Fitting a nanobody to a phage integrase domain

A helical surface that mixes aromatic rings with acidic side chains poses a chemical problem: a binder has to cover the rings while leaving nearby charges either a partner or access to water. The target here, the N-terminal SAM-like domain of a phage integrase from Bacillota, presented such a surface to a nanobody.

Target sequence: MKRGFKIEEDALAWEKSYKEHCKKDMSKSFGEFYKNYESDIRPRIKESTWRTKEYVVKYKILPYFKDMPMSSIKPLDVLKWQNGLLEMHNKKGNELSGTYLKTIQSQLSAIFNHAVRYYDLNGNPVKKAGQ

Starting nanobody: QVQLQESGGGTVQPGGSLKLSCSAAPEVFTPSTLFGWFRQAPGQEREFVAGIRWAVTSGYYADSVKGRFTISRDNAMNAVYLQMNSVKAEDTAVYYCAANLRRRGRRHSREYIYWGQGTQVTVSS

Modelled complex:
Amino acid sequence: MKRGFKIEEDALAWEKSYKEHCKKDMSKSFGEFYKNYESDIRPRIKESTWRTKEYVVKYKILPYFKDMPMSSIKPLDVLKWQNGLLEMHNKKGNELSGTYLKTIQSQLSAIFNHAVRYYDLNGNPVKKAGQ
Amino acid sequence: QVQLQESGGGTVQPGGSLKLSCSAAPEVFTPSTLFGWFRQAPGQEREFVAGIRWAVTSGYYADSVKGRFTISRDNAMNAVYLQMNSVKAEDTAVYYCAANLRRRGRRHSREYIYWGQGTQVTVSS
């Protein structure tokens, strides 16, 4: 009776089957995917870092993206969202700082990078949109 | 060399529950490693049961076990689990833990599947 590993062919077939499953997940909304992302990364980051990320996502990202399917979000959607951020004002009535805008965009990019790496999303639309 | 170790097998009544565990050497637990449970009943081909990528908390399942089995992982313990609920006679098999990971070969990196020795699960009245 043999229980050894098989040739690379079997390993590649298993990865292919997993990636086909992942594509089904990418048809789900950004809001639904964010719950997966939250579960995936929450154990690996400090409470204070998570609090900052949670605020940015809740108030700067989810209002625009939450109902959009992950696989449908294009660079043009990101550009429109970025333009919306430029029109926002803080509690003092000032425009959001350039540093804060970059922080917000980095949080969105991190979510898409996670999807590309582990959920087989085709590409990161934030990188294609530029900053 | 990669070594996987299953535990938790045994006899369980139909409708009952059983939890299998899989441990491995630390080098197996990379974010991209794909873990899985496979099973083989006598006279049958080895079949996929459930899988989970180490960086991902949700698993995926064969249709025959969806809703009854749950695969999970424990980062602190470097372990992968299979919670078997509502078991049926058809679930009787040797269960194998498997890990699919990329290792550097002589000319290029290759994907490899590493197997445990298996643990018997018997569902009987």

Nothing was measured experimentally, and all structures and binding effects were computational predictions. Each step made one substitution in the best design so far, called the template. Residues were numbered sequentially along each chain, without an antibody numbering scheme.

The first step changed Leu34 to Trp in the binder's CDR1 loop, and predicted affinity fell sharply. Leucine had rested against the target's Trp14, Glu15 and Tyr18, whereas the variant could not be placed reliably. The larger indole probably overfilled this space.

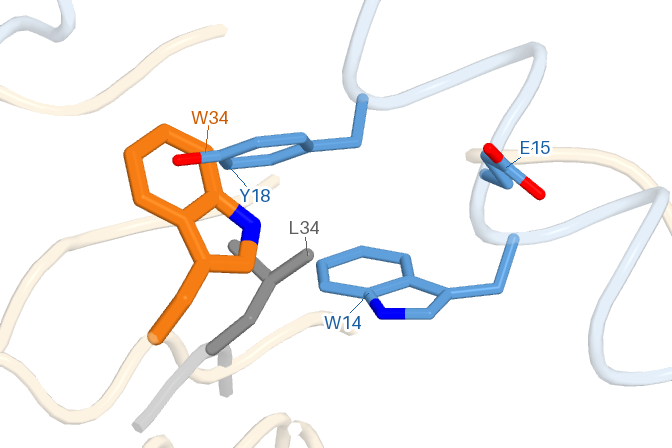
Leu34 to Trp, with the old side chain gray, the new one orange, and target residues Trp14, Glu15 and Tyr18 blue. These views use one predicted model apiece and draw its polar contacts as dashes; the text follows the consensus of the predictions, so the two can differ.

The binder bearing Arg53 to His, in CDR2, was predicted to stick worse than the template. Histidine still lay against the target's Tyr18 and Tyr118, but arginine's salt bridge to Glu15 was gone and the binder shifted. A short, mostly neutral ring apparently could not stand in for the long, charged chain.

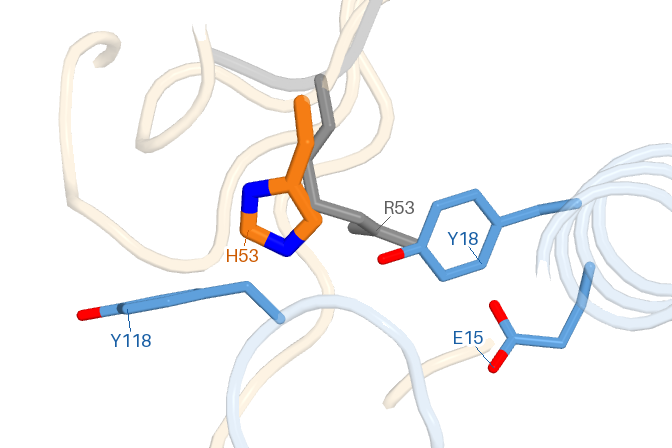
Arg53 to His, with target residues Glu15, Tyr18 and Tyr118.

Computed binding strength for Gly36 to Asp, in CDR1, was far lower than the template's. Glycine had only grazed the target's Trp14, and with aspartate no convincing complex emerged. Crowding and the cost of burying a charge were both plausible causes.

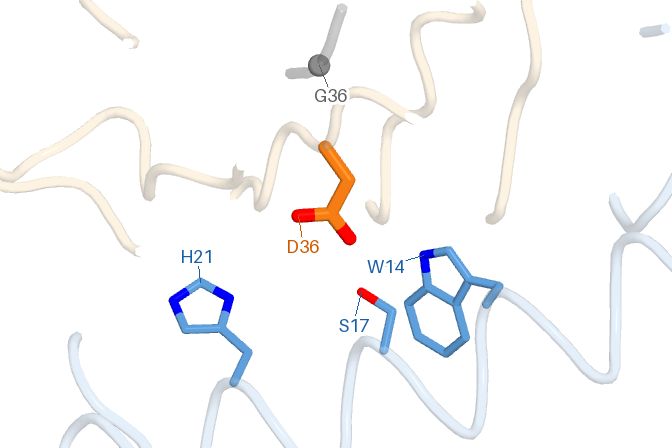
Gly36 to Asp, with target residues Trp14, Ser17 and His21.

For Thr57 to Asn, in CDR2, the prediction was weaker binding. Asparagine kept the backbone hydrogen bond to the target's Asp40 and added one to Ser39, but lost threonine's side-chain bond to Asp40. The binder's Arg53 also lost its salt bridge. The small hydroxyl seemed the better partner for this carboxylate.

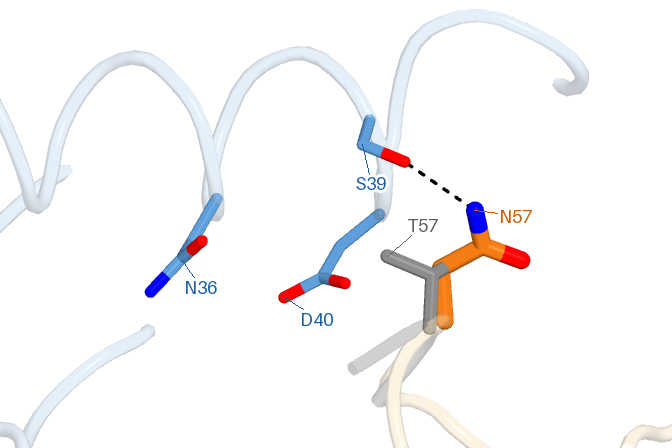
Thr57 to Asn, with target residues Asn36, Ser39 and Asp40.

Arg110 to Lys, in CDR3, was expected to leave the nanobody about as able to bind, and the template was kept. Arginine had leaned on the target's Glu8, while lysine found no lasting partner, suggesting that this contact mattered little.

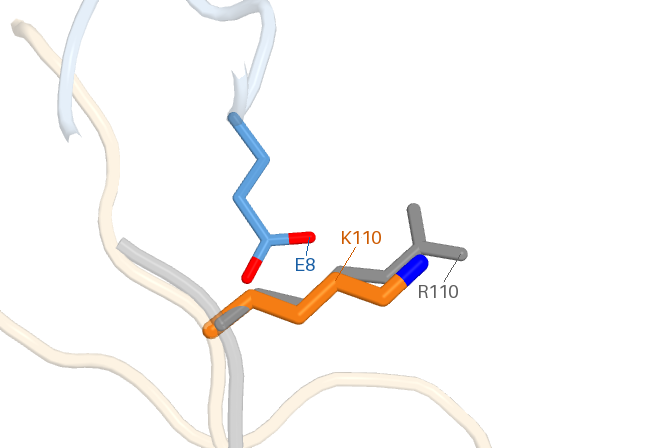
Arg110 to Lys, with target residue Glu8.

When the binder carried Gly36 to Tyr, its predicted affinity fell. The ring did lie against the target's Trp14, but the binder moved, and its Tyr60 lost a hydrogen bond to that tryptophan while its Ala98 lost contact with it. The added bulk apparently displaced more than it supplied.

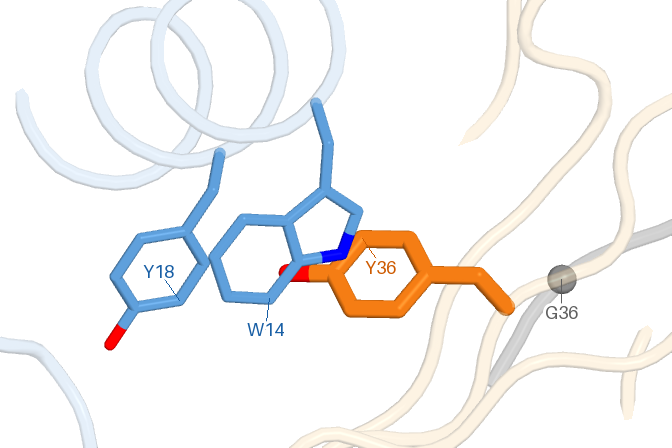
Gly36 to Tyr, with target residues Trp14 and Tyr18.

With Gly59 to Leu, in CDR2, the modelled binder stuck less well than the template. Glycine had brushed the target's His21, and leucine made no persistent contact. The binder shifted, gaining framework contacts but breaking its Arg53 salt bridge and its Tyr60 bond to the target's Trp14. The loop may have needed glycine's small size or flexibility.

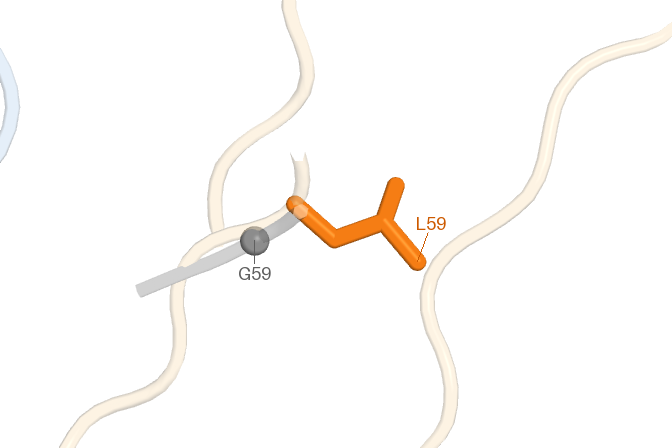
Gly59 to Leu, with no target residue near enough to draw.

Predicted binding strength for Ser58 to Asn, in CDR2, was higher, and this variant became the template. The position merely traded a glancing contact with the target's Tyr119 for one with Asn36. Any benefit was probably indirect: the binder's Thr57 gained a hydrogen bond to the target backbone at Ser39, and its Glu111 settled against the target's Glu15.

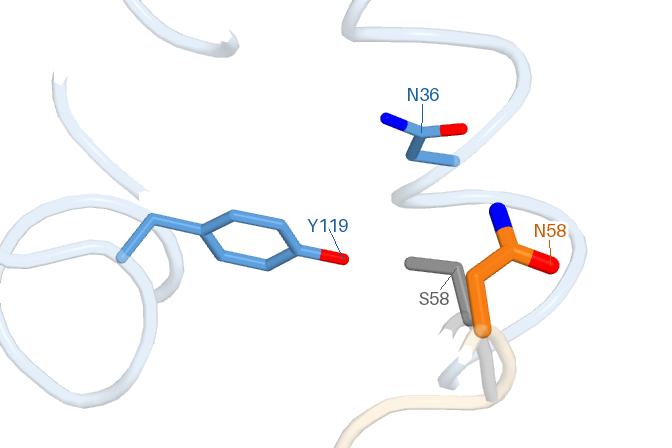
Ser58 to Asn, with target residues Asn36 and Tyr119.

For His108 to Phe, in CDR3, the computed verdict was better binding, and the substitution joined Asn58 in the template. Histidine had lacked a stable partner, whereas phenylalanine lay against the target's Trp14, Glu15 and Tyr18. The binder repositioned, its Arg46 gaining a salt bridge to the target's Asp10 as its Arg53 lost the one to Glu15. Covering the aromatic patch with a nonpolar ring plausibly outweighed the losses.

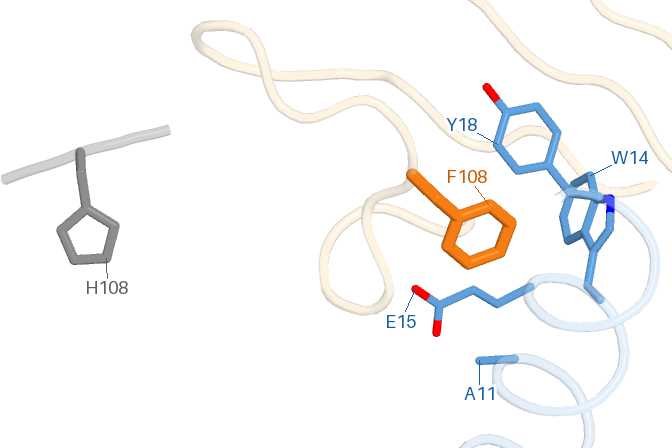
His108 to Phe, with the old binder laid onto the new pose beside target residues Ala11, Trp14, Glu15 and Tyr18.

Tyr60 to Asp, in CDR2, was predicted to leave the nanobody far less able to bind. Tyrosine had hydrogen-bonded to the target's Trp14 and nestled among Trp14, Ser17, Tyr18 and His21. Aspartate gave no dependable binding arrangement, presumably because a short, charged group could not replace that broad surface.

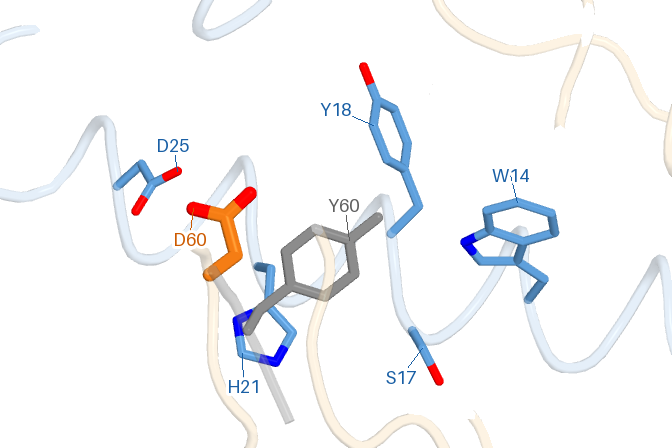
Tyr60 to Asp, with target residues Trp14, Ser17, Tyr18 and His21.

Once the binder carried Ala98 to Asn, in CDR3, its predicted affinity rose, and the template took on Asn98 alongside Asn58 and Phe108. Alanine had simply touched the target's Trp14, while asparagine hydrogen-bonded to it. The binder shifted, and its Asn100 formed bonds to the target's Glu15 and Ala11 backbone, although the Arg46 salt bridge disappeared. This small polar network probably accounted for the gain.

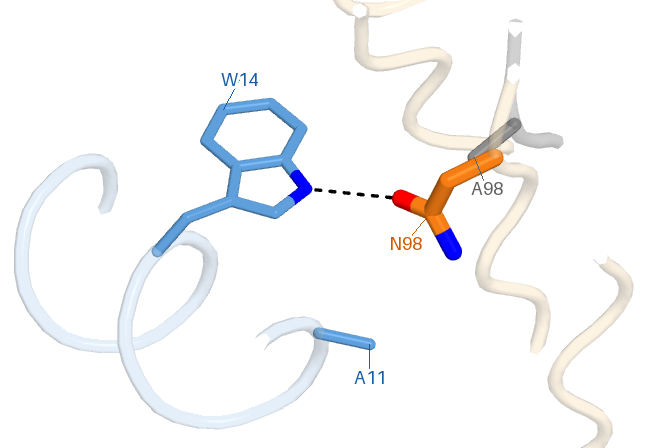
Ala98 to Asn, with target residues Ala11 and Trp14.

The binder bearing Ser109 to Tyr, in CDR3, was expected to stick about as well as the template, which stayed unchanged. Neither residue held any contact with the target, so the added ring seemingly had nothing to cover.

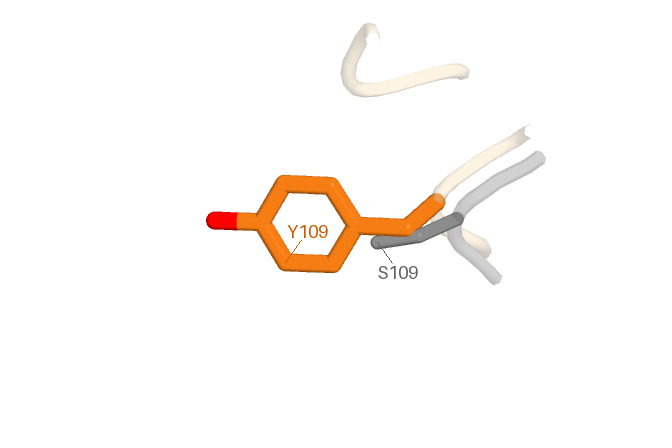
Ser109 to Tyr, with no target residue near enough to draw.

Computed binding strength for Asn58 to Ser, a reversal, was roughly level with the template's, and Asn58 was retained. The faint contact with the target's Asn36 vanished, as did the bond from the binder's Thr57 to the Ser39 backbone. Asparagine's earlier advantage may have depended on how the binder sat before CDR3 changed.

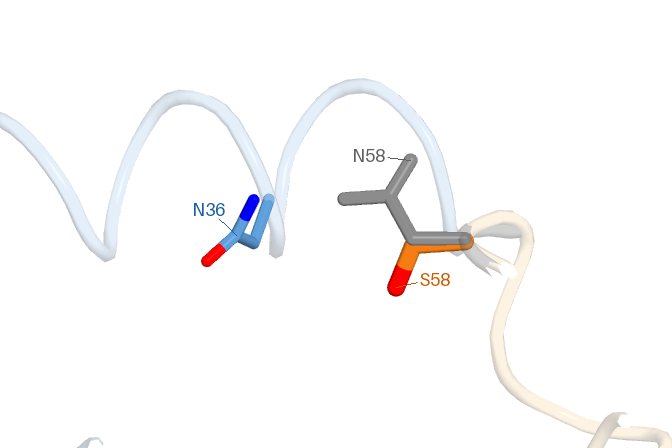
Asn58 to Ser, with target residue Asn36.

For Ser32 to Gln, in CDR1, the prediction was poorer binding. Serine had skimmed the target's Tyr118, while glutamine pressed against it and bonded to the Arg117 backbone. However, the binder's Asn98 and Asn100 lost their bonds to the target's Trp14 and Glu15, respectively. The new contacts were apparently worth less than those surrendered.

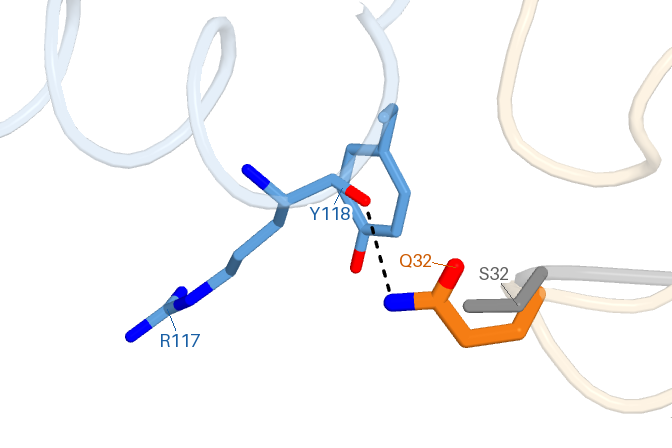
Ser32 to Gln, with target residues Arg117 and Tyr118.

Arg104 to Glu, in CDR3, left the modelled nanobody about as able to bind and was not adopted. Neither side chain engaged the target consistently, which probably explained why even a charge reversal was tolerated.

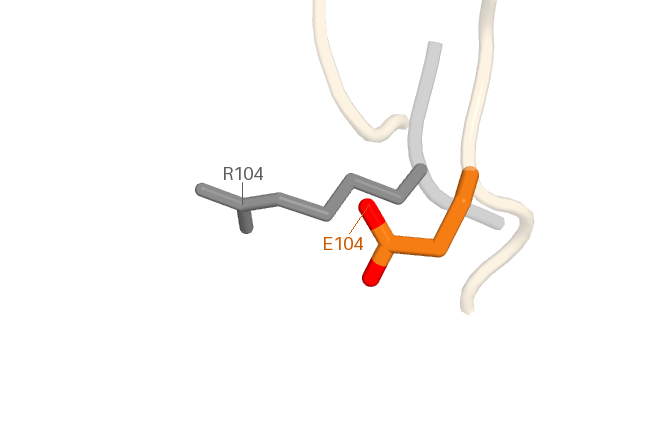
Arg104 to Glu, with no target residue near enough to draw.

When the binder carried Phe35 to Ala, in CDR1, predicted affinity dropped steeply. Both residues made only marginal contact with the target's Trp14, so direct packing did not explain the result. The binder's Arg102 gained a salt bridge to the target's Glu15, but its Asn98 and Asn100 lost their bonds to Trp14 and Glu15. Phenylalanine may have supported the binding loops from within.

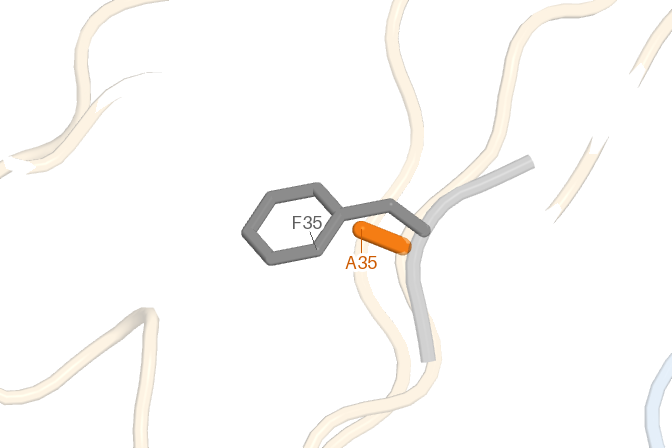
Phe35 to Ala, with no target residue near enough to draw.

The binder bearing Gly36 to Lys was predicted to stick far worse than the template. Glycine had sat just within reach of the target's Trp14, and lysine yielded no credible placement. Since acidic, aromatic and basic replacements had all done worse, space seemed limiting, with charge a likely further penalty.

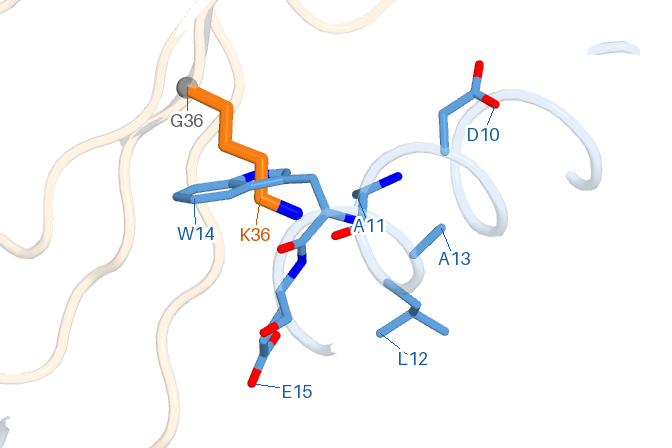
Gly36 to Lys, laid onto the earlier design's pose, with target residues Asp10 through Glu15.

Computed binding strength for Arg53 to Tyr was far lower than the template's. Arginine had contacted the target's Tyr18 and Tyr118 and hydrogen-bonded to the Tyr118 backbone, while the tyrosine variant found no well-defined fit. Because this template already lacked the Arg53 salt bridge, the histidine and tyrosine results together suggested a need for arginine's reach, flexibility and hydrogen-bond donors.

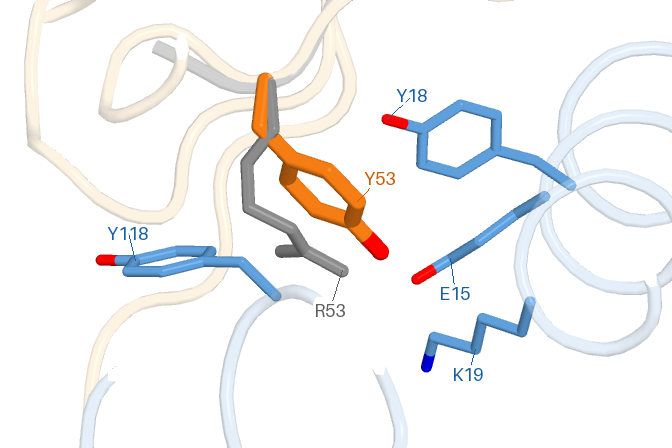
Arg53 to Tyr, with target residues Glu15, Tyr18, Lys19 and Tyr118.

The best design overall combined Ser58 to Asn, His108 to Phe and Ala98 to Asn. It was predicted to bind far better than the starting nanobody, with a confidently modelled interface.

Final sequence: QVQLQESGGGTVQPGGSLKLSCSAAPEVFTPSTLFGWFRQAPGQEREFVAGIRWAVTNGYYADSVKGRFTISRDNAMNAVYLQMNSVKAEDTAVYYCNANLRRRGRRFSREYIYWGQGTQVTVSS

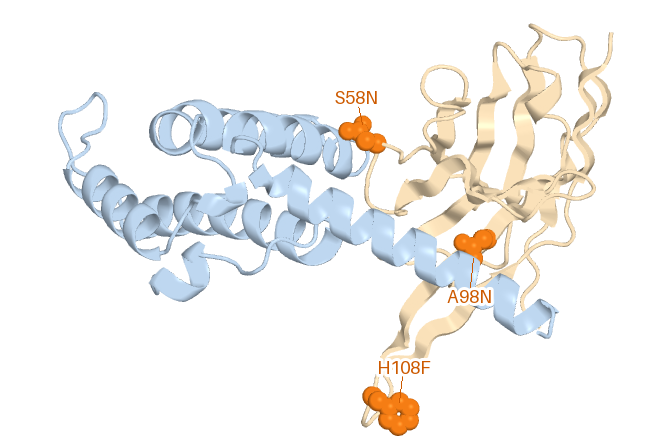
The final complex, with the target pale blue, the binder pale orange, and side chains that differ from the start as orange spheres.

The predictions favored a binder that surrounded the target's Trp14 and Tyr18 with well-fitted side chains: a medium-sized aliphatic Leu34, an aromatic Tyr60, and the framework rings of Phe38 and Phe48. Phenylalanine was also preferred at binder position 108, although it was not among the final contacts, leaving its eventual role uncertain. Among polar groups, the predictions favored amides at binder positions 98 and 100 for the target's Trp14, Glu15 and Ala11 backbone, a hydroxyl at 57 for Asp40, and arginine at 53 for Tyr18 and Tyr118.

They also favored keeping the binder's Phe35, Gly36 and Gly59, even though these hardly met the target, while the substitutions tried at 104, 109 and 110 made little difference. The changes they disfavored were extra bulk at 34, 36 or 59, charge at 36, an acid at 60, rings at 53, and new contacts gained at the expense of the hydrogen bonds to the target's Trp14 and Glu15.